# A loop and a helix against a Leptospira ABM domain

One arginine on the target did double duty in the starting complex, forming a salt bridge with a binder aspartate while packing against a binder phenylalanine. The target was an ABM domain-containing protein from Leptospira, and the binder was a 90-residue miniprotein. Every structure and outcome here was predicted, and none rests on a binding measurement.

Target sequence: MKQVGFFLPNDSIFKNSVPMIVVVSSYKVLEEKIEEFKKASQEMAKESTESEEGVLRLDVLQGDGDPGRFLFMEIYKNETARKQHLESPQFISWRRAVPEWFSQGSTSIQYIPVHIDFK

Starting binder: MERPVTPEEQREVRRFIREHPRFLPIPLDEFNLEEMEFTEEEWRELLSLVRKIEAAKASSSSAAASARVRQLKIEFGDALFKIILEALSQ

Here is the predicted structure of the unmutated complex.
């Protein structure tokens, strides 16, 4: 399989399914902005999971011993769904608001699901 | 007449991106901004914004100047994110 640019999990010939996309994002937030970040992130995640069929999970987690550390678990139905989420009004609003609240640069890492349970 | 953005000017833009990671939530795993190629038009837009931001920071430390810098940073983030989204779209 030959690809240019991004690595797709499968070629364009599907076997009746498209692999889920898992992204884990990490943020470090200024102490005085933690509550604002939680509220904005929760509102964005709630809107996305309620209005975007292809957003299967968008969990916002806070470090138990590090309250400024946040981790987002993002699961999308496929790459198209992820792209639509990145273009959504609630994500754009979040993306414009939160960077000034970070104490460090953010990270996002895509994972290949080895095992995921939806209960 | 519009001239090409020089290699030195391109380094100016890349240095700015590297020095201001906090306001650009860019996925590192999927995208290497240090190796990203921009079109000539994209280089001009990004360079123009970098220079406007640096000029605004240098000219004043007032609340009004801080608001202007913040707005320009939003514009820079929008321009860069649009480029990233197009790259993801193929």
């Amino acid at each position: 399989m030959k690809q240019v640019g991004f690595f797709l999990p499968n070629d364009s010939i599907f076997k009746n399914s498209v692999p889920m996309i898992v992204v884990v994002s990490s943020y470090k937030v200024l102490e005085e902005k933690i509550e604002e970040f939680k509220k904005a992130s929760q509102e964005m995640a709630k809107e996305s999971t309620e209005s975007e069929e292809g957003v299967l999970r968008l969990d916002v987690l806070q470090g138990d011993g590090d309250p400024g550390r946040f981790l987002f678990m993002e699961i999308y139905k496929n790459e198209t769904a992820r792209k639509q989420h990145l273009e959504s009004p609630q994500f754009i609003s979040w993306r414009r608001a939160v960077p000034e609240w970070f104490s460090q640069g953010s990270t996002s890492i895509q994972y290949i699901p080895v095992h995921i349970d939806f209960k | 007449m519009e001239r090409p953005v020089t290699p030195e000017e391109q380094r100016e833009v890349r240095r700015f991106i590297r020095e201001h990671p906090r306001f650009l939530p860019i996925p590192l795993d999927e995208f290497n901004l240090e190796e990203m190629e921009f079109t000539e038009e994209e280089w001009r837009e990004l360079l123009s914004l970098v220079r406007k931001i640096e000029a605004a920071k240098a000219s004043s430390s007032s609340a009004a100047a801080s608001a202007r810098v913040r707005q320009l940073k939003i514009e820079f983030g929008d321009a860069l994110f649009k480029i990233i989204l197009e790259a993801l779209s193929q």

That arginine was the target's Arg95, on a helical surface running from Glu79 to Glu100. The binder laid its third helix along this surface, while a binder loop reached toward the target's Pro99 and the strand around Ser108. Each round edited the working design, the best binder so far, and was judged against it.

## The loop and the middle of helix 3

Round 1 put alanine in place of Arg22, a loop residue that grazed the target's Pro99, Phe102, Gln104 and Gly105, and tyrosine in place of Phe81, which packed from helix 3 against the target's Leu86, Phe91 and Arg95. Against the working design, the variant was predicted to bind more weakly. It had no reliable pose. A hydroxyl may be costly in that largely nonpolar patch, though the alanine could also have contributed.

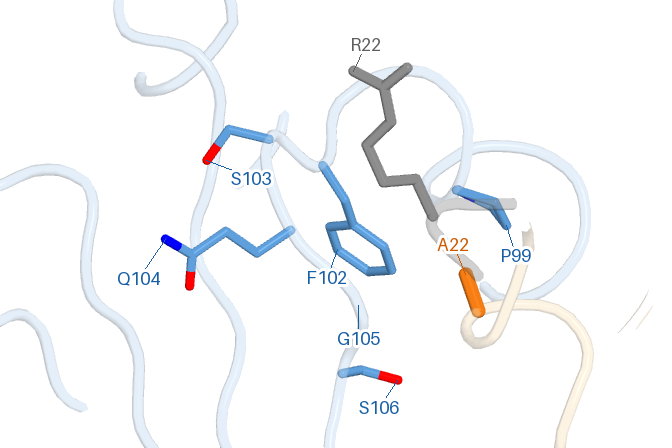
Alanine in place of Arg22, overlaid on the earlier pose near the target's Pro99, Phe102 and Gln104, with the old side chain gray, the new one orange and target residues blue. In every panel, a dashed line is a polar contact in that particular model; the text goes by what most predictions agree on, which may be fewer bonds.

Round 2 put arginine in place of Pro27, which rested on the target's Ser108, and alanine in place of Ile74, which lay against the target's Arg96. The predicted outcome was a decline in binding. No trustworthy complex emerged. Losing proline could loosen the loop, and alanine offers less packing surface than isoleucine.

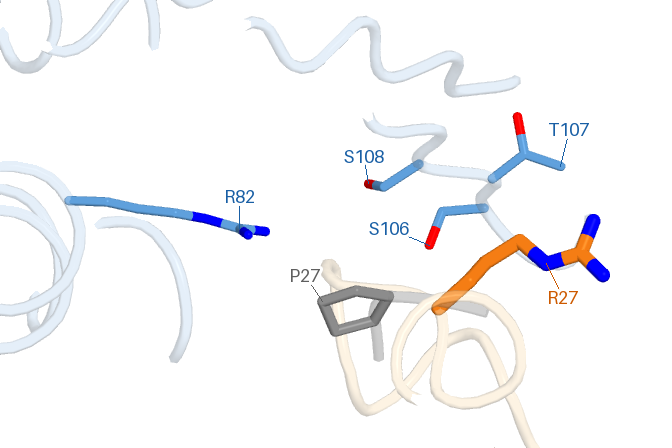
Arginine in place of Pro27, with the target's Arg82 and Ser108.

Round 3 tried phenylalanine in place of Leu28, which brushed the target's Ser108, and tyrosine in place of Glu30, the salt-bridge partner of the target's Arg82. Predicted binding came out about level with the working design, which was retained. Both rings made only glancing contacts and the bridge vanished, but the binder's Pro21 packed on the target's Gly105 and its Leu24 gained a backbone hydrogen bond to the target's Ser106. These changes may have balanced out.

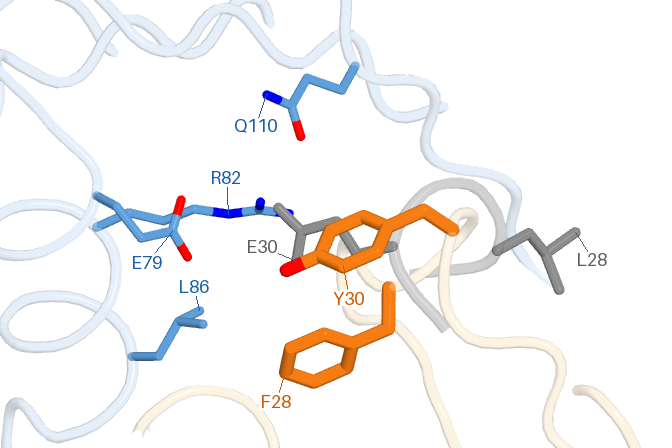
Phenylalanine in place of Leu28 and tyrosine in place of Glu30, with the old binder overlaid on the new pose near the target's Arg82 and Gln110.

Round 4 combined tyrosine in place of Phe23, which sat on the target's Pro99, serine in place of Ile74, the neighbor of the target's Arg96, and aspartate in place of Ala87, which had no steady partner. The variant was expected to be less able to bind. Its placement was uncertain, perhaps because a small polar serine could not cover the arginine's aliphatic stem.

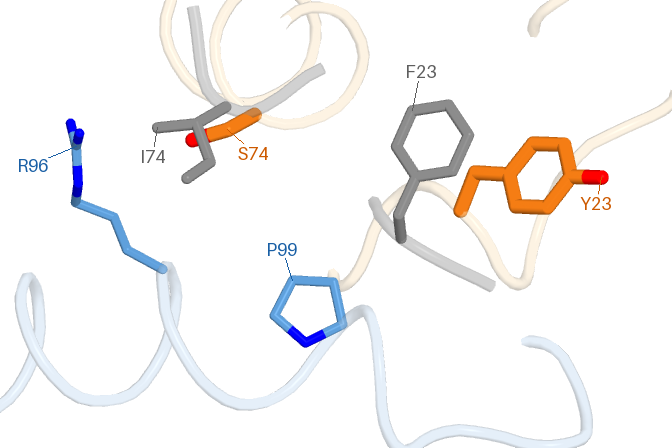
Tyrosine in place of Phe23 and serine in place of Ile74, with the target's Arg96 and Pro99.

Round 5 brought arginine in place of Leu28, beside the target's Ser108; histidine in place of Arg70, which packed and formed a salt bridge with the target's Glu100; and isoleucine in place of Phe81, on the target's Leu86, Phe91 and Arg95. Grafting these onto the working design loosened its predicted grip. The complex could not be modelled with confidence. Isoleucine is hydrophobic but may be a poor stand-in for a flat ring.

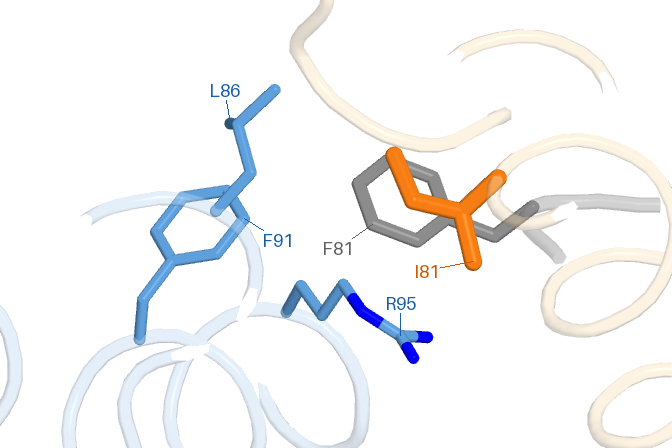
Isoleucine in place of Phe81, with the target's Leu86, Phe91 and Arg95.

Round 6 used valine in place of Arg70 and glutamate in place of Phe81, altering the partners of the target's Glu100 and its Leu86–Phe91–Arg95 patch. The edits lowered computed affinity. Again no dependable pose appeared. Valine cannot form a salt bridge, and a carboxylate would probably be expensive to bury against leucine and phenylalanine.

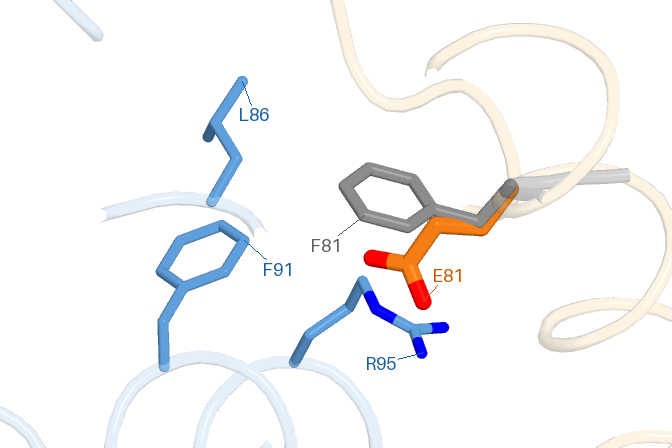
Glutamate in place of Phe81, overlaid on the earlier pose with the target's Leu86, Phe91 and Arg95.

Round 7 addressed the same contacts with tyrosine in place of both Arg70 and Phe81. Compared with the working design, this variant was modelled as the weaker binder. Its pose was unresolved. Every variant lacking the binder's Phe81 had lost ground, suggesting a need for that ring, although it was never edited alone.

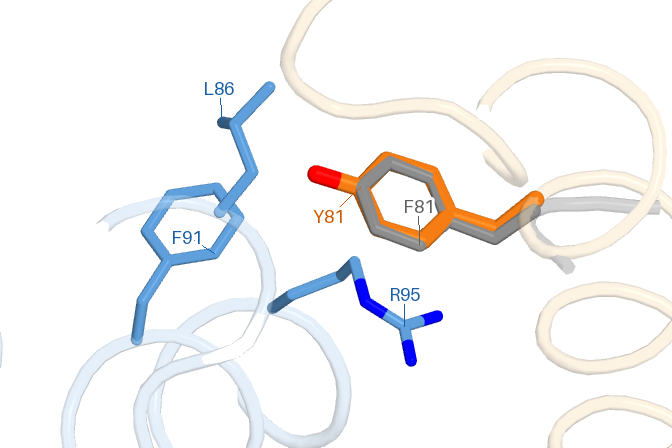
Tyrosine in place of Phe81, with the target's Leu86, Phe91 and Arg95.

## The strand contacts and the ends of helix 3

Round 8 introduced glutamate in place of Asp29, which skimmed the target's Ser108 and Ile109, histidine in place of Arg70, paired with the target's Glu100, and methionine in place of the uninvolved Ala87. The predicted result was essentially no change, and the working design stood. Glutamate stayed peripheral, methionine found no partner, and histidine packed on Glu100 without a salt bridge. The loop gained the same contacts with the target's Gly105 and Ser106 as in round 3, while the binder's Ser89 lost its hydrogen bond to the target's Lys83. The bridge to Glu100 thus seemed dispensable here.

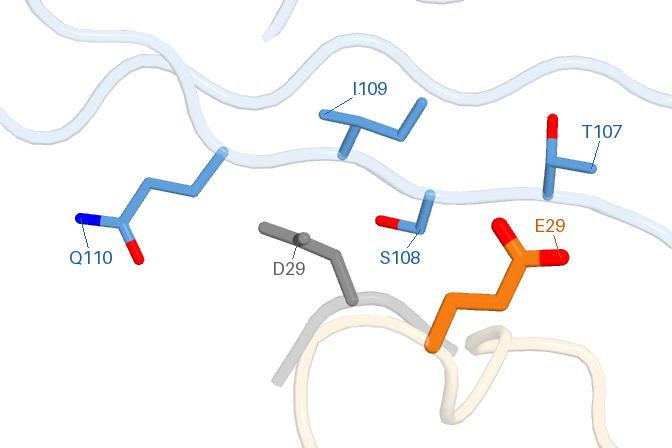
Glutamate in place of Asp29, with the target's Thr107, Ser108 and Ile109.

Round 9 put glycine in place of Leu28, near the target's Ser108, tryptophan in place of Arg70, opposite the target's Glu100, and proline in place of Asp78, which formed salt bridges with the target's Arg95 and Arg96. Predicted binding showed a loss relative to the working design. No convincing arrangement was found. Proline is a plausible culprit, since it removes the charge and can disrupt a helix.

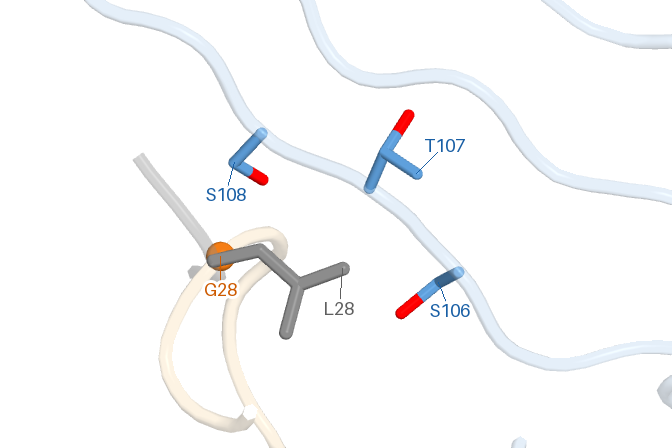
Glycine in place of Leu28, overlaid on the earlier pose with the target's Ser106, Thr107 and Ser108.

Round 10 paired lysine in place of Leu28, lightly touching the target's Ser108, with aspartate in place of Ser89, which packed and hydrogen-bonded with the target's Lys83. The variant was expected to be better able to bind, and became the working design. Aspartate made a salt bridge with Lys83, and the new lysine hydrogen-bonded to Ser108, backbone to backbone. The charge pair is the simpler explanation, but neither edit was isolated. The gain came despite the binder's Glu30 approaching the target's like-charged Glu79.

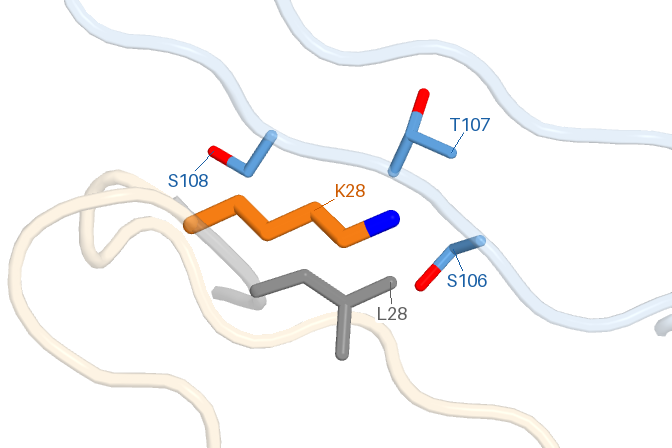
Lysine in place of Leu28, with the target's Ser106, Thr107 and Ser108.

Round 11 tried arginine in place of Leu24, which grazed the target's Arg95, Ser106 and Ser108, and asparagine in place of Gly77, just touching Arg95. Adding these weakened the modelled grip. The pose shifted. The new arginine made a backbone hydrogen bond to Ser106 and the binder's Pro27 moved onto Ser108, but the loop lost its packing on the target's Phe91 and Arg82 and its backbone bond to Ser108. Asparagine added only faint contacts and may have needed room that glycine left free.

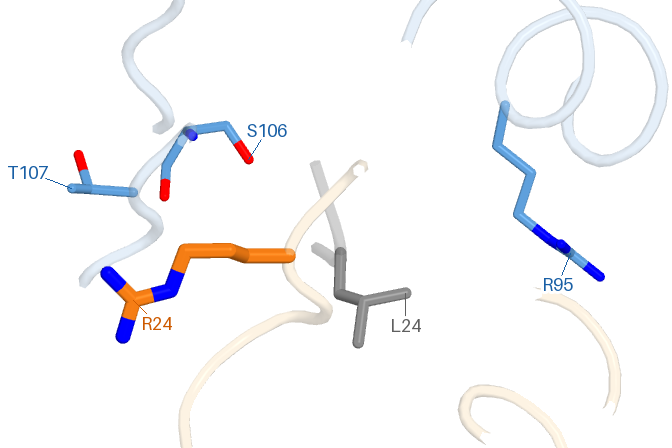
Arginine in place of Leu24, with the target's Arg95, Ser106 and Thr107.

Round 12 put glutamate in place of Asp78, the partner of the target's Arg95 and Arg96, and glutamate in place of Leu88, which brushed the target's Glu79 and Leu86. Together they sharply lowered predicted affinity. No credible pose remained. Position 78 kept its charge, so the extra length may have mattered, but this round could not separate the edits.

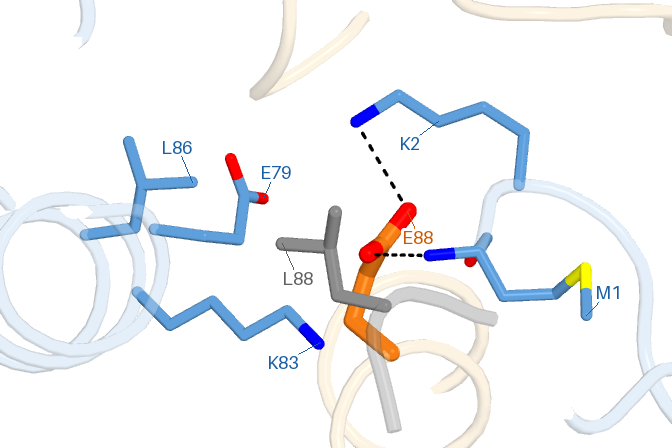
Glutamate in place of Leu88, with the target's Glu79, Lys83 and Leu86.

Round 13 combined serine in place of Lys28, backbone-bonded to the target's Ser108, phenylalanine in place of Ile74, against the target's Arg96, and isoleucine in place of Leu85, which packed on the target's Leu86 and Glu87. Beside the working design, the variant was predicted to bind far more weakly. It could not be docked reliably. Both helix edits stayed hydrophobic, hinting that shape mattered too.

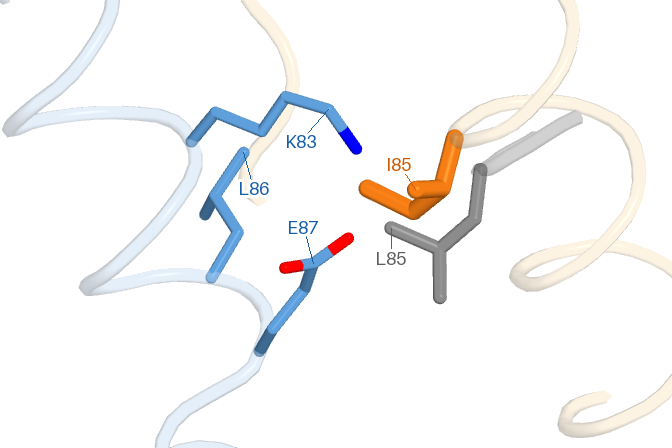
Isoleucine in place of Leu85, with the target's Lys83, Leu86 and Glu87.

Round 14 used leucine in place of Ile26, which skimmed the target's Arg82, Leu86 and Ser108, arginine in place of Lys28, bonded to Ser108, and tryptophan in place of Leu85, against the target's Leu86 and Glu87. The computed outcome was a decline. The binding geometry was indeterminate, though the bulky indole may have crowded the helices.

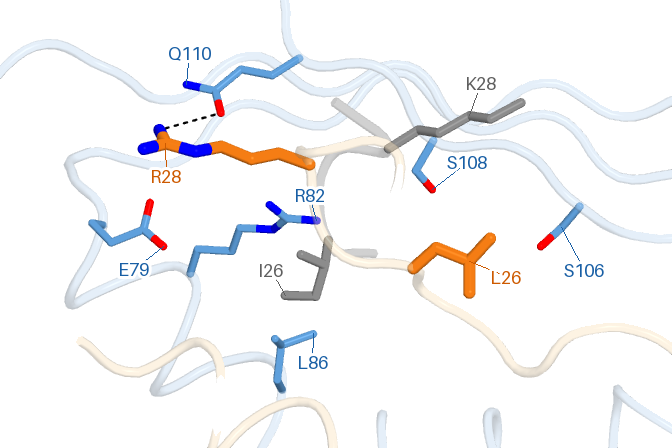
Arginine in place of Lys28 and leucine in place of Ile26, with the target's Arg82, Leu86 and Ser108.

Round 15 put arginine in place of Pro21, at the fringe of the target's Gln104 and Gly105, and histidine in place of Lys28, bonded to the target's Ser108. Predicted binding was roughly at parity, so the working design stayed. In a shifted pose, arginine had no steady partner and histidine only brushed Ser108 and the target's Gln110. The loop traded packing on the target's Phe91 and Arg82 for contact between the binder's Pro25 and the target's Arg95, apparently an even exchange.

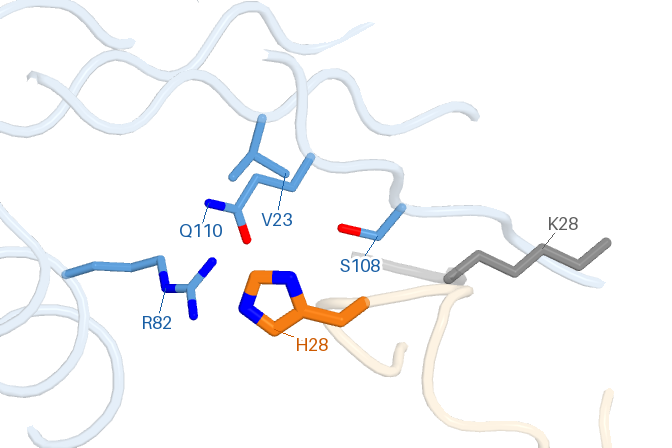
Histidine in place of Lys28, with the target's Arg82, Ser108 and Gln110.

## The surfaces around the target's Lys83 and Pro99

Round 16 brought proline in place of Leu24, lightly touching the target's Arg95, Ser106 and Ser108, and glutamate in place of Leu88, near the target's Glu79 and Leu86. The variant was expected to bind better, and became the working design. Glutamate formed salt bridges with the target's Arg82 and Lys83 and packed on the latter, while proline made no steady contact. These bridges probably outweighed repulsion from Glu79 and the loss of loop contacts with the target's Phe91, Arg82 and Ser108. The same glutamate had appeared in round 12, which cast suspicion on the edit at the binder's Asp78 there.

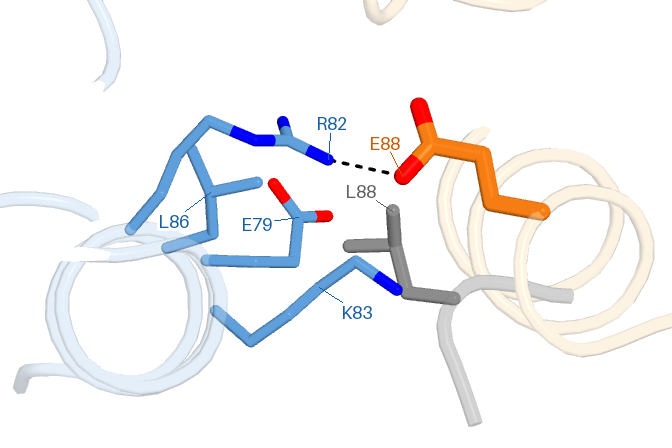
Glutamate in place of Leu88, with the target's Glu79, Arg82 and Lys83.

Round 17 tried leucine in place of Phe23, now only grazing the target's Pro99 and Phe102, threonine in place of Ile74, on the target's Arg96, and arginine in place of Leu85, now just brushing the target's Lys83 and Leu86. Grafting these on greatly loosened the predicted grip. No pose was well supported. Arginine may have been repelled by Lys83, and position 74 had again lost its isoleucine.

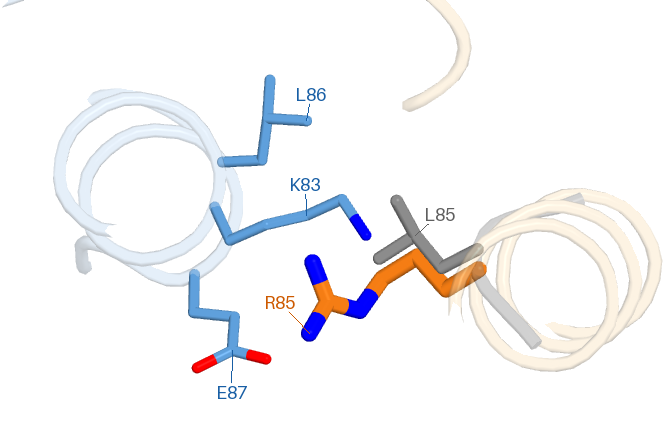
Arginine in place of Leu85, overlaid on the earlier pose with the target's Lys83, Leu86 and Glu87.

Round 18 put leucine in place of Pro25, which skimmed the target's Ser106, and aspartate in place of Gly77, at the edge of the target's Arg95. These edits cut computed affinity steeply. Leucine merely grazed Ser106 and the target's Ser108, aspartate formed no salt bridge, and the binder's Glu88 lost its hold on the target's Lys83. As in round 11, a side chain at position 77 may have disturbed the fit, though the contacts did not fully explain so large a fall.

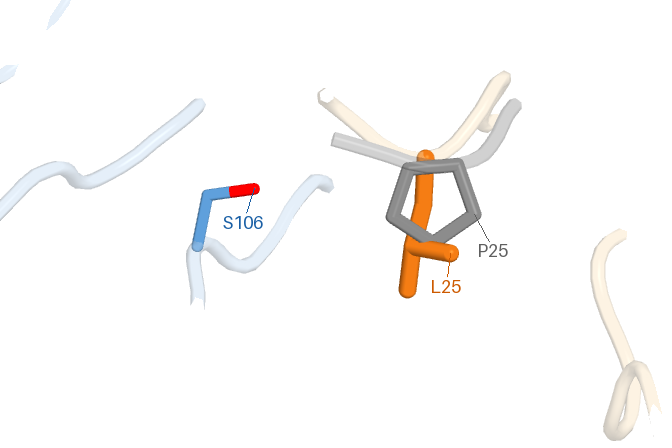
Leucine in place of Pro25, with the target's Ser106.

Round 19 combined serine in place of Arg22 and tryptophan in place of Phe23, both lightly touching the target's Pro99 and Phe102, with isoleucine in place of Pro25, near the target's Ser106. Against the working design, the variant was predicted to bind far more tightly, and was carried forward. Serine packed on Pro99 and Phe102, tryptophan on Pro99, and isoleucine among the target's Trp94, Arg95, Val98 and Phe102. Burying that largely hydrophobic surface probably drove the gain. Leucine at position 25 had not reached it, so the fit may depend on isoleucine's branching or on the accompanying edits.

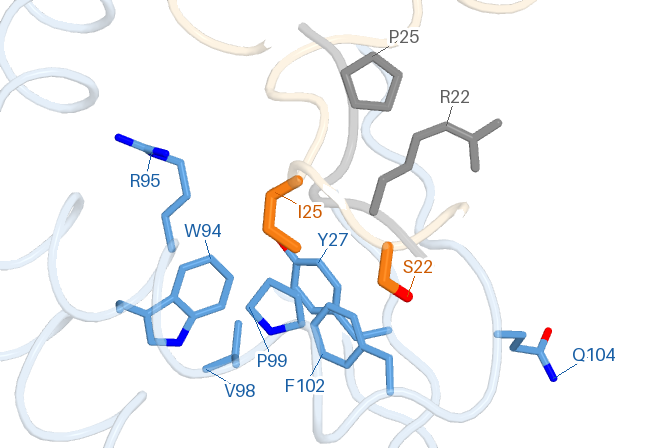
Isoleucine in place of Pro25 and serine in place of Arg22, with the old binder overlaid on the new pose near the target's Trp94, Val98, Pro99 and Phe102.

## The whole interface

The round 19 design was the best overall, with a confidently modelled interface and far better predicted binding than the start. It carried Ser22, Trp23, Pro24, Ile25, Lys28, Glu88 and Asp89.

Final binder: MERPVTPEEQREVRRFIREHPSWPIIPKDEFNLEEMEFTEEEWRELLSLVRKIEAAKASSSSAAASARVRQLKIEFGDALFKIILEAEDQ

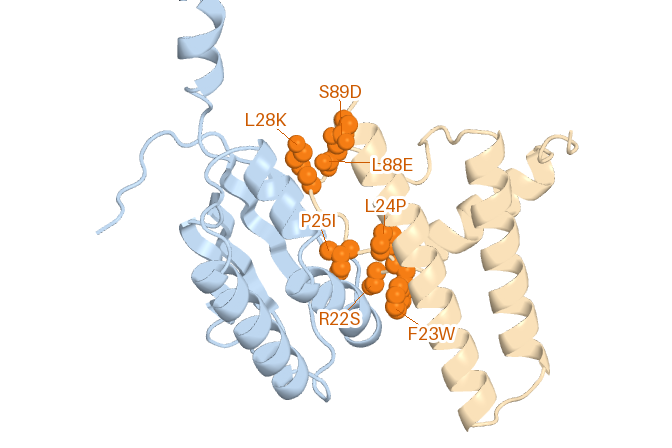
The final complex, with the target pale blue, the binder pale orange and side chains that differ from the start as orange spheres.

For the binder's loop, the predictions favored a small residue at 22 and a large aromatic at 23 against the target's Pro99, with isoleucine at 25 reaching the target's Trp94, Val98 and Phe102. The target's Ser108 offered backbone hydrogen bonding, supplied in the final design by the binder's Ile26 and Asp29, while the binder's Lys28 hydrogen-bonded to the target's Gln110.

On helix 3, they favored phenylalanine at 81 against the target's Leu86, Phe91 and Arg95, isoleucine at 74 against its Arg96, and aspartate at 78 between those arginines. Acidic residues at 88 and 89 suited the target's basic Arg82–Lys83 patch. Arginine at 70 paired with the target's Glu100, although histidine was once tolerated.

The predictions argued against replacing the binder's Ile74, Asp78, Phe81 or Leu85, even conservatively, and against enlarging its Gly77. Because edits always came in groups, these preferences remain inferences about the individual positions.